User: How does this 83-residue minibinder sit on its target, the PhaE subunit of poly(3-hydroxyalkanoate) polymerase?

Target: MTTTFDNQADWYSLWIKQSKTFFGATEKNFNGLFTKEPSLGVDEQLQLMRQCLDIFRKQWEFVQLTEEQKAHQVYLRLLKKMYNDACELMFDQWSHRLKQENPIQNINELFDLWLHCCQATYQTTLHSASFQEAYQEWMNAALQFWQSAMPKEKEPS

Starting design: MSEEELRKKLLENLLEEIKIEGTIVVQLAKESGNKEQTKKLKKQFKKMKKWAKKIAKDEDYPDYVRELAKELADFAEEALEEL

Co-folded model of the target and the binder:
């Protein structure tokens, strides 16, 4: 006997895999940050970090989604939010390390930070109302459309 | 293709998508262990089931609509049992 819930997707693994792929495709945007520029003040370094993250964020539309990910409308709505949240967390933690004189020194450390932020964002999303709210919005629209598409057998015309 | 066949296909596609999205949300809720979110989802699926059963019993709708509504109600029941 097969139920609807016999098939399980590993959404954490899909999110992390996509996050790794996205970073790998965009890591060249960070190349200049880890050349030796010792004379910049903290504010100037934060500005450069923000500029790099803005470019990183703008490349979201080039993320290659699997067909499974594309088919899941609630996941798609959450994905944009999760990505933005991970980027904001990344900036916050990156700038915090800079201000504590413990800066990220190379692309490998930045990748580790990105993975950490993606993992934390997944947990935050799971424990928030975000996925339930996205489902409710989508489902209400789907049911309204379903009702409008149902034929009326007994119209009072 | 007839208008009835197009409507049936549209409703079938929407039903399948509702099942897919509902399955995801249930899996995420179970993974999170968030009791408040689970409670809200149960309320949503209870409303879905009630709405779908109402349509399934409404003889003003064609048989295929009523059958699809029964499938939706069955899905909502399965989701509630999983949560």
């Amino acid at each position: 006997m097969t139920t609807t819930f016999d098939n399980q997707a590993d959404w954490y693994s899909l999110w992390i895999k996509q996050s790794k792929t996205f970073f790998g495709a965009t890591e060249k945007n960070f190349n200049g940050l880890f050349t030796k520029e010792p004379s910049l003040g903290v504010d100037e370094q934060l500005q450069l970090m923000r500029q790099c993250l803005d470019i990183f964020r703008k490349q979201w539309e080039f993320v290659q989604l699997t067909e499974e990910q594309k088919a899941h409308q609630v996941y798609l709505r959450l994905l944009k939010k999760m990505y933005n949240d991970a980027c904001e967390l990344m900036f916050d933690q990156w700038s915090h390390r800079l201000k504590q004189e413990n800066p990220i020194q190379n692309i490998n450390e930045l990748f580790d930070l990105w993975l950490h932020c993606c993992q934390a964002t997944y947990q935050t999303t799971l424990h928030s109302a975000s996925f339930q709210e996205a489902y409710q919005e989508w489902m209400n629209a789907a049911l309204q459309f379903w009702q409008s598409a149902m034929p009326k057998e007994k119209e009072p015309s | 293709m007839s208008e009835e066949e197009l409507r049936k296909k549209l409703l079938e596609n929407l039903l399948e998508e509702i099942k897919i999205e509902g399955t995801i949300v249930v899996q995420l809720a179970k993974e999170s262990g968030n009791k408040e979110q689970t409670k809200k989802l149960k309320k949503q699926f209870k409303k879905m089931k009630k709405w779908a059963k109402k349509i399934a019993k409404d003889e003003d709708y064609p048989d295929y609509v009523r059958e699809l509504a029964k499938e939706l109600a069955d899905f909502a029941e399965e989701a509630l049992e999983e949560l």

Advisor: The binder's first helix lies along a largely hydrophobic surface, reaching from target W146 and M150 to target W11, L126 and F131. Its second helix follows the target from Q132 to M150, and its third covers target F5. The structures and every effect on binding described here are computed predictions, not measurements.

User: Each trial changes the binder and is compared with the reference, the best design so far. What do L11E and Q37I do to the starting design?

Advisor: Predicted binding is weaker, and the variant cannot be placed reliably. Binder L11 normally rests against target W146, A149 and M150, a poor setting for a charge. Binder Q37 hydrogen-bonds to the backbone of target S128, which an isoleucine side chain cannot do. Either substitution could be responsible.

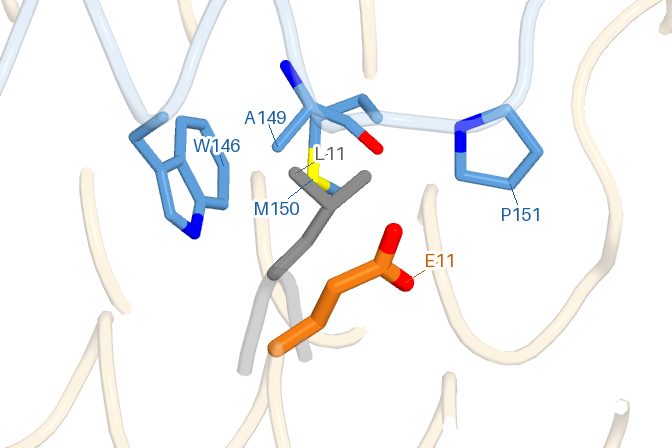
L11E beside target W146, A149 and M150, with the old side chain gray, the new one orange and target residues blue. Dashes in these pictures mark polar contacts in a single prediction; a bond that most other predictions lack is treated as absent in the text.

User: What about F75N in the third helix?

Advisor: Predicted binding is essentially unchanged. The phenylalanine touches target T4 and F5, while asparagine finds no lasting partner. Several other binder residues also meet F5, which may make this ring dispensable.

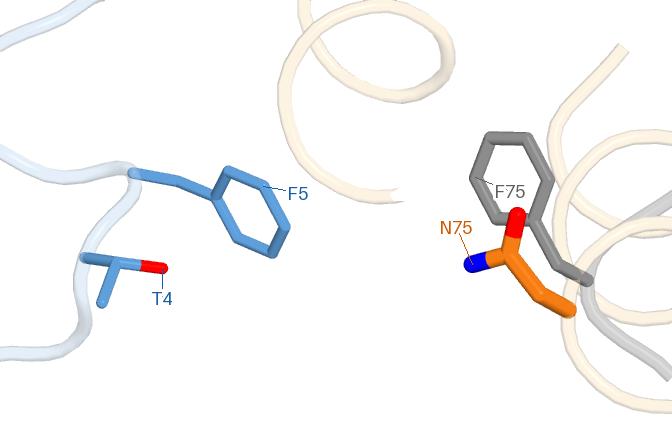
F75N with target T4 and F5.

User: And E17I, I20V and Q44Y together?

Advisor: They reduce predicted binding. In the reference, binder E17 meets target W138, binder I20 meets target H72, and binder Q44 meets target Q136. The variant's position is too uncertain to show which change matters.

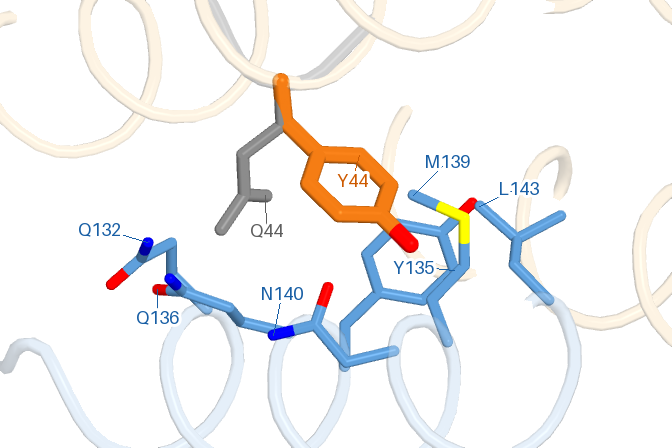
Q44Y, laid onto the earlier design's pose, near target Y135, Q136 and M139.

User: What does E17L do alone?

Advisor: Predicted binding is weaker, with no dependable arrangement of the complex. Leucine might seem a natural neighbor for target W138, but target H72 and Q73 are also nearby, so this first-helix site may suit a polar side chain.

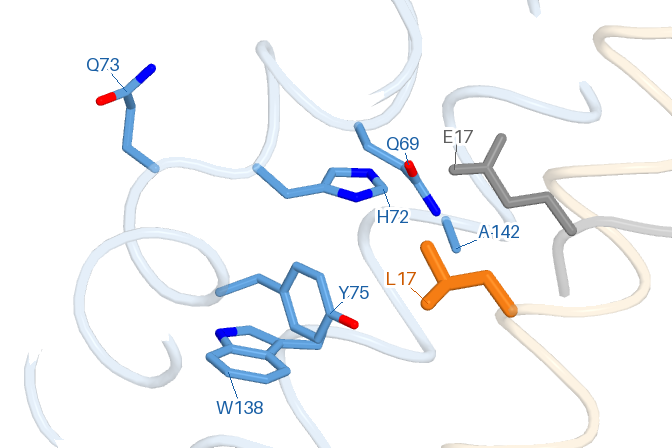
E17L near target H72, Q73 and W138.

User: How do L14F, E31F and E82H fare?

Advisor: Predicted binding is reduced. Binder L14 lies against target F145 and W146, where a ring might crowd. Phenylalanine also cannot keep binder E31's hydrogen bond to target Y122, and E82H alters a neighbor of target F5. Without a trustworthy placement, these remain possibilities.

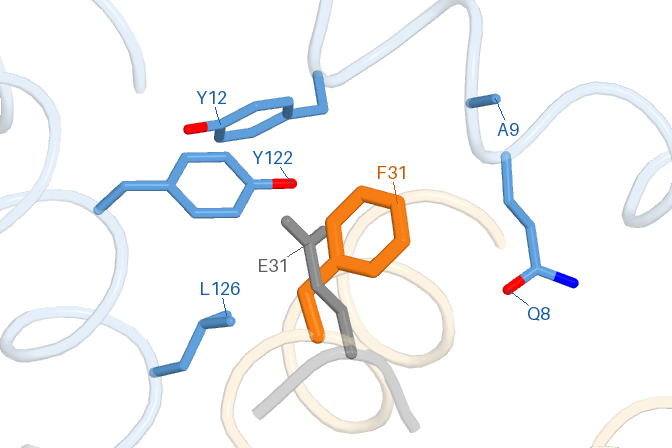
E31F near target Y12, Y122 and L126.

User: What happens with E31Y, N34D and P62G?

Advisor: This trial weakens predicted binding and leaves the new contacts unresolved. Binder N34, in a loop, hydrogen-bonds to the backbone of target H127, and aspartate lacks its donor group. Glycine removes the rigid binder proline beside target P151 and E153, while tyrosine adds bulk near target Y122. Their effects cannot be separated.

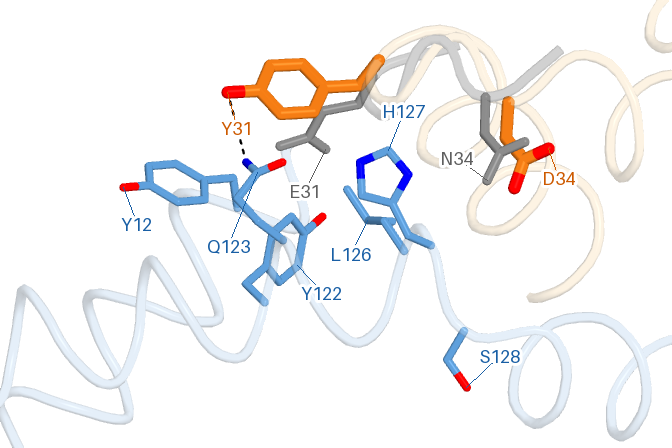
E31Y and N34D near target Y122, L126 and H127.

User: And L11Y with Q27W?

Advisor: Predicted binding is weaker, and no convincing complex emerges. Both substitutions enlarge first-helix side chains. Tyrosine may fit poorly in the leucine's place beside target W146, or tryptophan may disrupt the site where binder Q27 touches target Q8 and hydrogen-bonds to target W11.

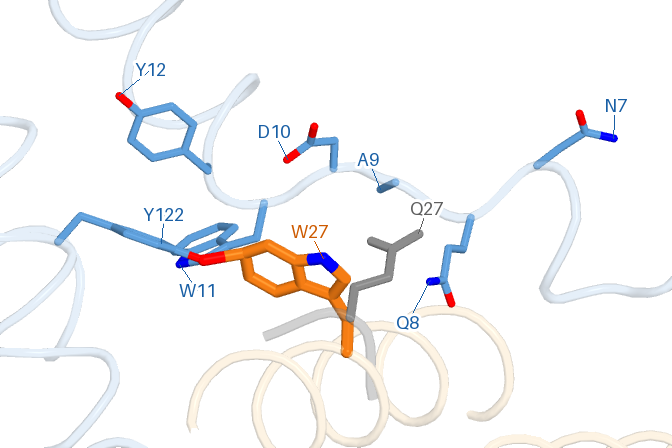
Q27W near target Q8, A9 and W11.

User: What do R7E and E31D do?

Advisor: They leave predicted binding about the same. Binder R7 gives up a hydrogen bond to the backbone of target A149, and its replacement only grazes target P151. The shorter binder D31 loses the hydrogen bond to target Y122. Neither bond appears essential.

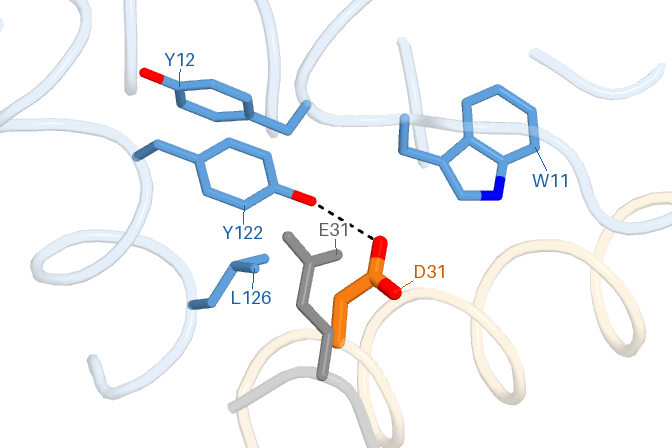
E31D with target W11, Y12 and Y122.

User: What about I20V by itself?

Advisor: Predicted binding holds roughly steady. Valine, one carbon smaller, keeps only a faint version of isoleucine's contact with target H72. This suggests that the earlier loss with I20V involves E17I, Q44Y or the combination.

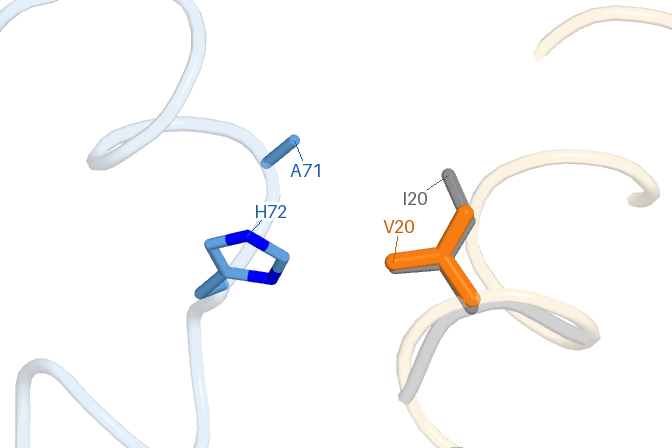
I20V beside target A71 and H72.

User: And A29V in the first helix?

Advisor: Predicted binding is improved, and this variant becomes the reference. Alanine scarcely reaches target F131, whereas valine nestles against both F131 and Y135. Its two extra methyl groups probably fill spare room beside those rings.

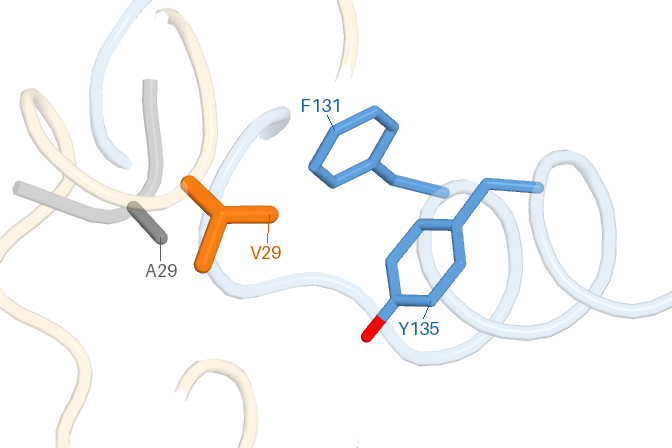
A29V with target F131 and Y135.

User: What follows from I20K and K40N?

Advisor: Predicted binding is much stronger, so both join A29V in the reference. On the second helix, binder K40 hydrogen-bonds to target Q132; the shorter asparagine still touches Q132 but bonds to target Y135 and Q136. Binder K20 lets go of target H72, and binder E31 is no longer close to the like charge of target D10. The new bonds or the eased repulsion may help, but neither substitution is tested alone.

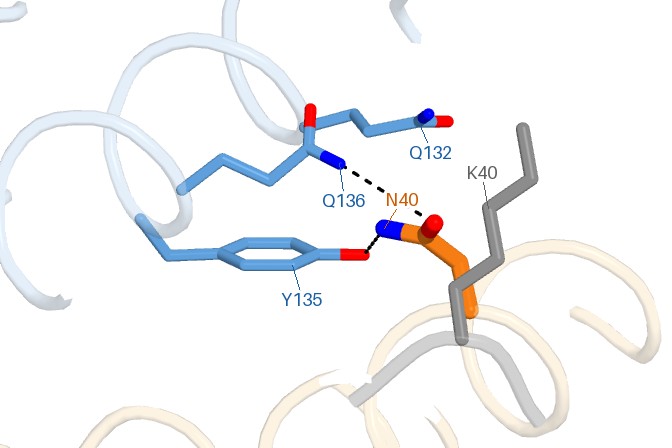
K40N with target Q132, Y135 and Q136.

User: How does S32L compare?

Advisor: Predicted binding is sharply reduced. Binder S32, at the end of the first helix, sits against target L126 and makes a backbone hydrogen bond to target H127. The variant has no reliable placement, but leucine is plausibly too large for such a close approach.

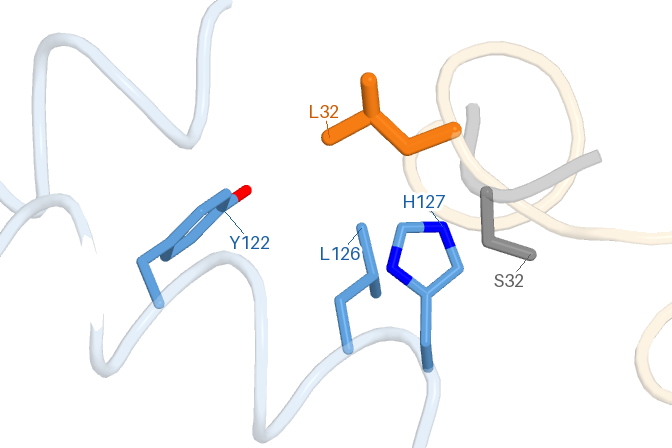
S32L near target Y122, L126 and H127.

User: What about L28F and E82L?

Advisor: The pair makes predicted binding far weaker. Both positions keep their partners: target W11, L126 and F131 for binder F28, and target F5 for binder L82. However, binder V29 loses target F131, and binder Q37 loses a hydrogen bond to target Y135. The larger ring may push its neighbors away, though E82L could contribute.

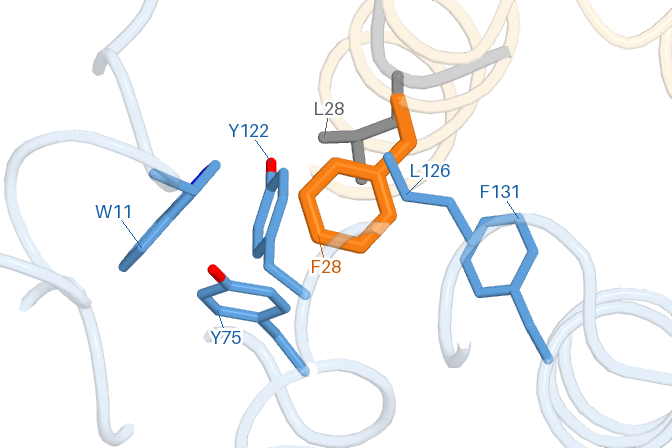
L28F among target W11, L126 and F131.

User: And T23V, I24L and E78R?

Advisor: Predicted binding is stronger, and all three enter the reference. Where binder I24 touches only target H72, leucine also reaches target W11, V74 and Y75, suggesting that its branching fits better. Binder V23 keeps target F5 and trades target Q8 for T4. Binder R78 lies against F5, replacing the glutamate's hydrogen bond to T4. The gain belongs to the set.

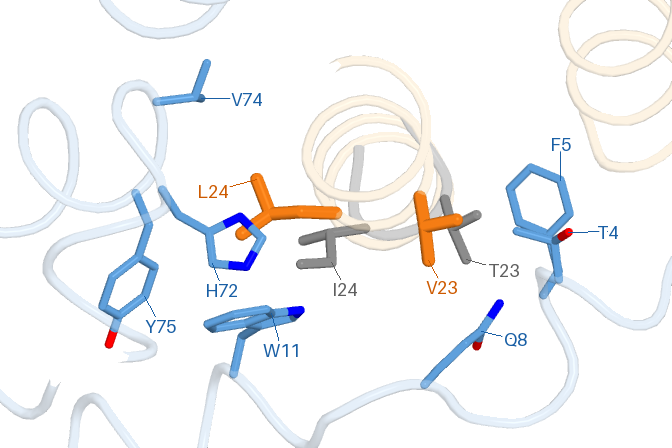
I24L and T23V with target T4, F5, W11, H72, V74 and Y75.

User: What do R7I, E21M and L24V do?

Advisor: Predicted binding is greatly reduced. Binder E21 hydrogen-bonds to target H72 and the backbone of target Q73 and V74; methionine offers only nonpolar contact. Binder V24 retains just target W11, and binder I7 merely brushes target A149 and P151. Since position 7 tolerates glutamate in an earlier trial, the losses at 21 and 24 are the likelier causes.

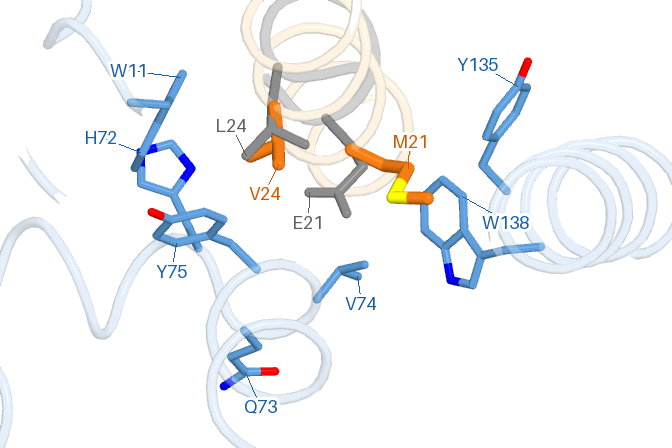
E21M and L24V with target W11, H72, Q73, V74 and W138.

User: How about L15V, K54T and P62F?

Advisor: Predicted binding is much weaker. Binder position 15 still touches target W146, and position 54 has no stable partner before or after. Binder F62 meets target E153 in place of P151, and binder E21 loses its bond to target H72. Removing proline may loosen the loop, but the contacts do not clearly explain so large a drop.

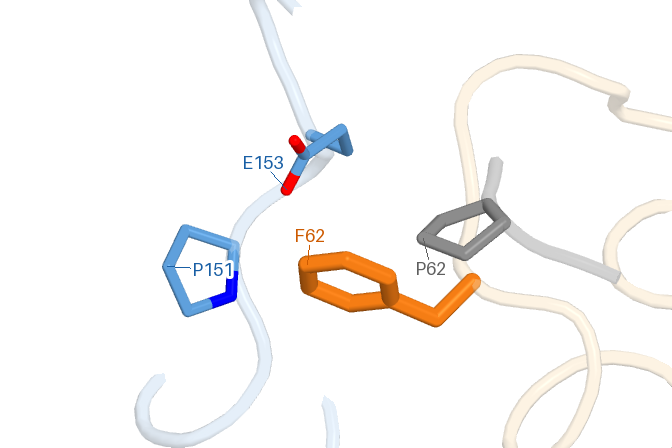
P62F with target P151 and E153.

User: What happens with L11E, E12D and L28F?

Advisor: There is a large reduction in predicted binding. Binder E11 loses the leucine's contacts with target W146, A149 and M150, while position 12 stays out of regular contact. Binder F28 adds target Y122 to its partners. Every trial containing L11E or L28F fares worse, which casts suspicion on both without isolating either.

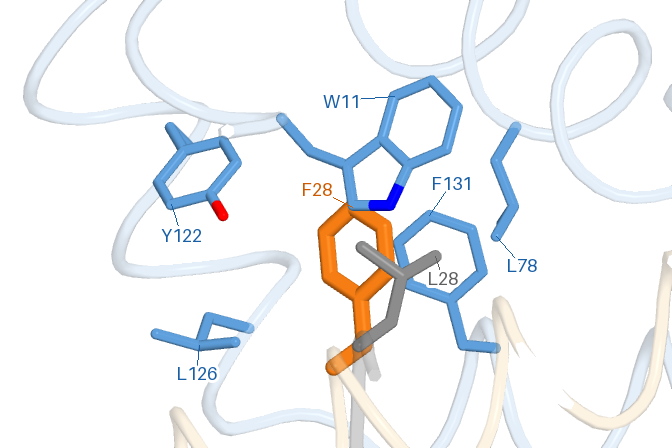
L28F among target W11, Y122, L126 and F131.

User: And A69L in the third helix?

Advisor: Predicted binding is effectively unchanged, so the reference stays. Leucine reaches target W146 more fully than alanine, but binder L15 loses that ring and binder L10 loses target A149. The changes may cancel out.

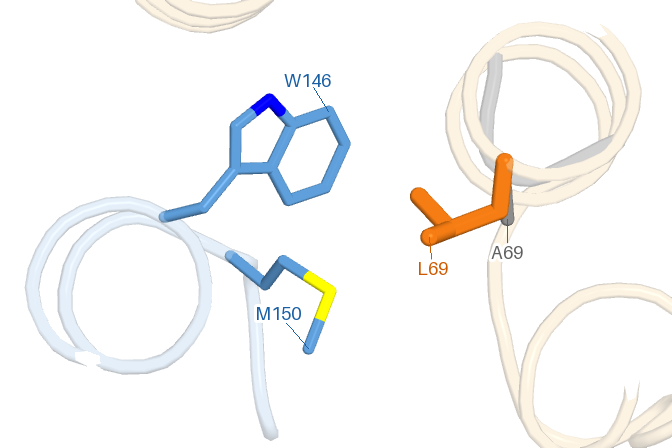
A69L near target W146 and M150.

User: Which design is best overall, and what does this target want from a binder?

Advisor: The best carries I20K, T23V, I24L, A29V, K40N and E78R. Its predicted binding is far stronger than the starting design's, and its interface is modelled with confidence.

Final design: MSEEELRKKLLENLLEEIKKEGVLVVQLVKESGNKEQTKNLKKQFKKMKKWAKKIAKDEDYPDYVRELAKELADFAERALEEL

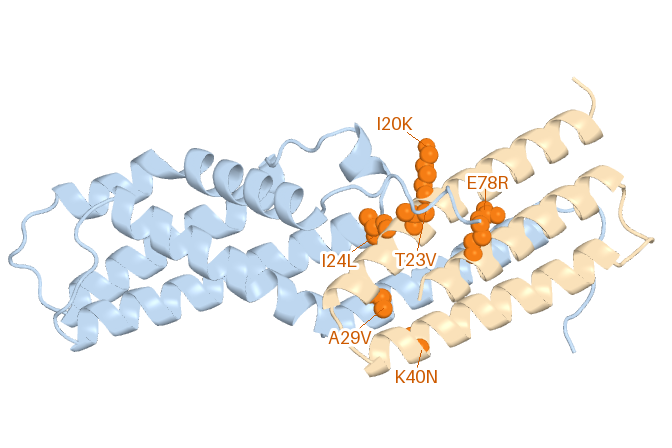
The final complex, with the target pale blue, the binder pale orange and side chains that differ from the start as orange spheres.

The predictions favor aliphatic side chains sized to the target's aromatic patches: binder L11 and L14 at target W146, binder L24 and L28 at target W11, and binder V29 at target F131. Binder M48 and W51 extend this hydrophobic face over target M139, L143 and M150.

They also favor keeping particular polar groups: binder E21 for the backbone of target Q73 and V74, binder Q37 for target S128 and Y135, and a small residue like binder S32 beside target L126. Binder K20 and N40 are favored as a pair, although N40 retains only its contact with target Q132 in the final complex.

The clearest things to avoid are leucine at binder positions 17 and 32. Combined substitutions also argue, less directly, against a charge at 11, aromatic rings at 28 or 31, a nonpolar residue at 21 and removal of the loop proline at 62.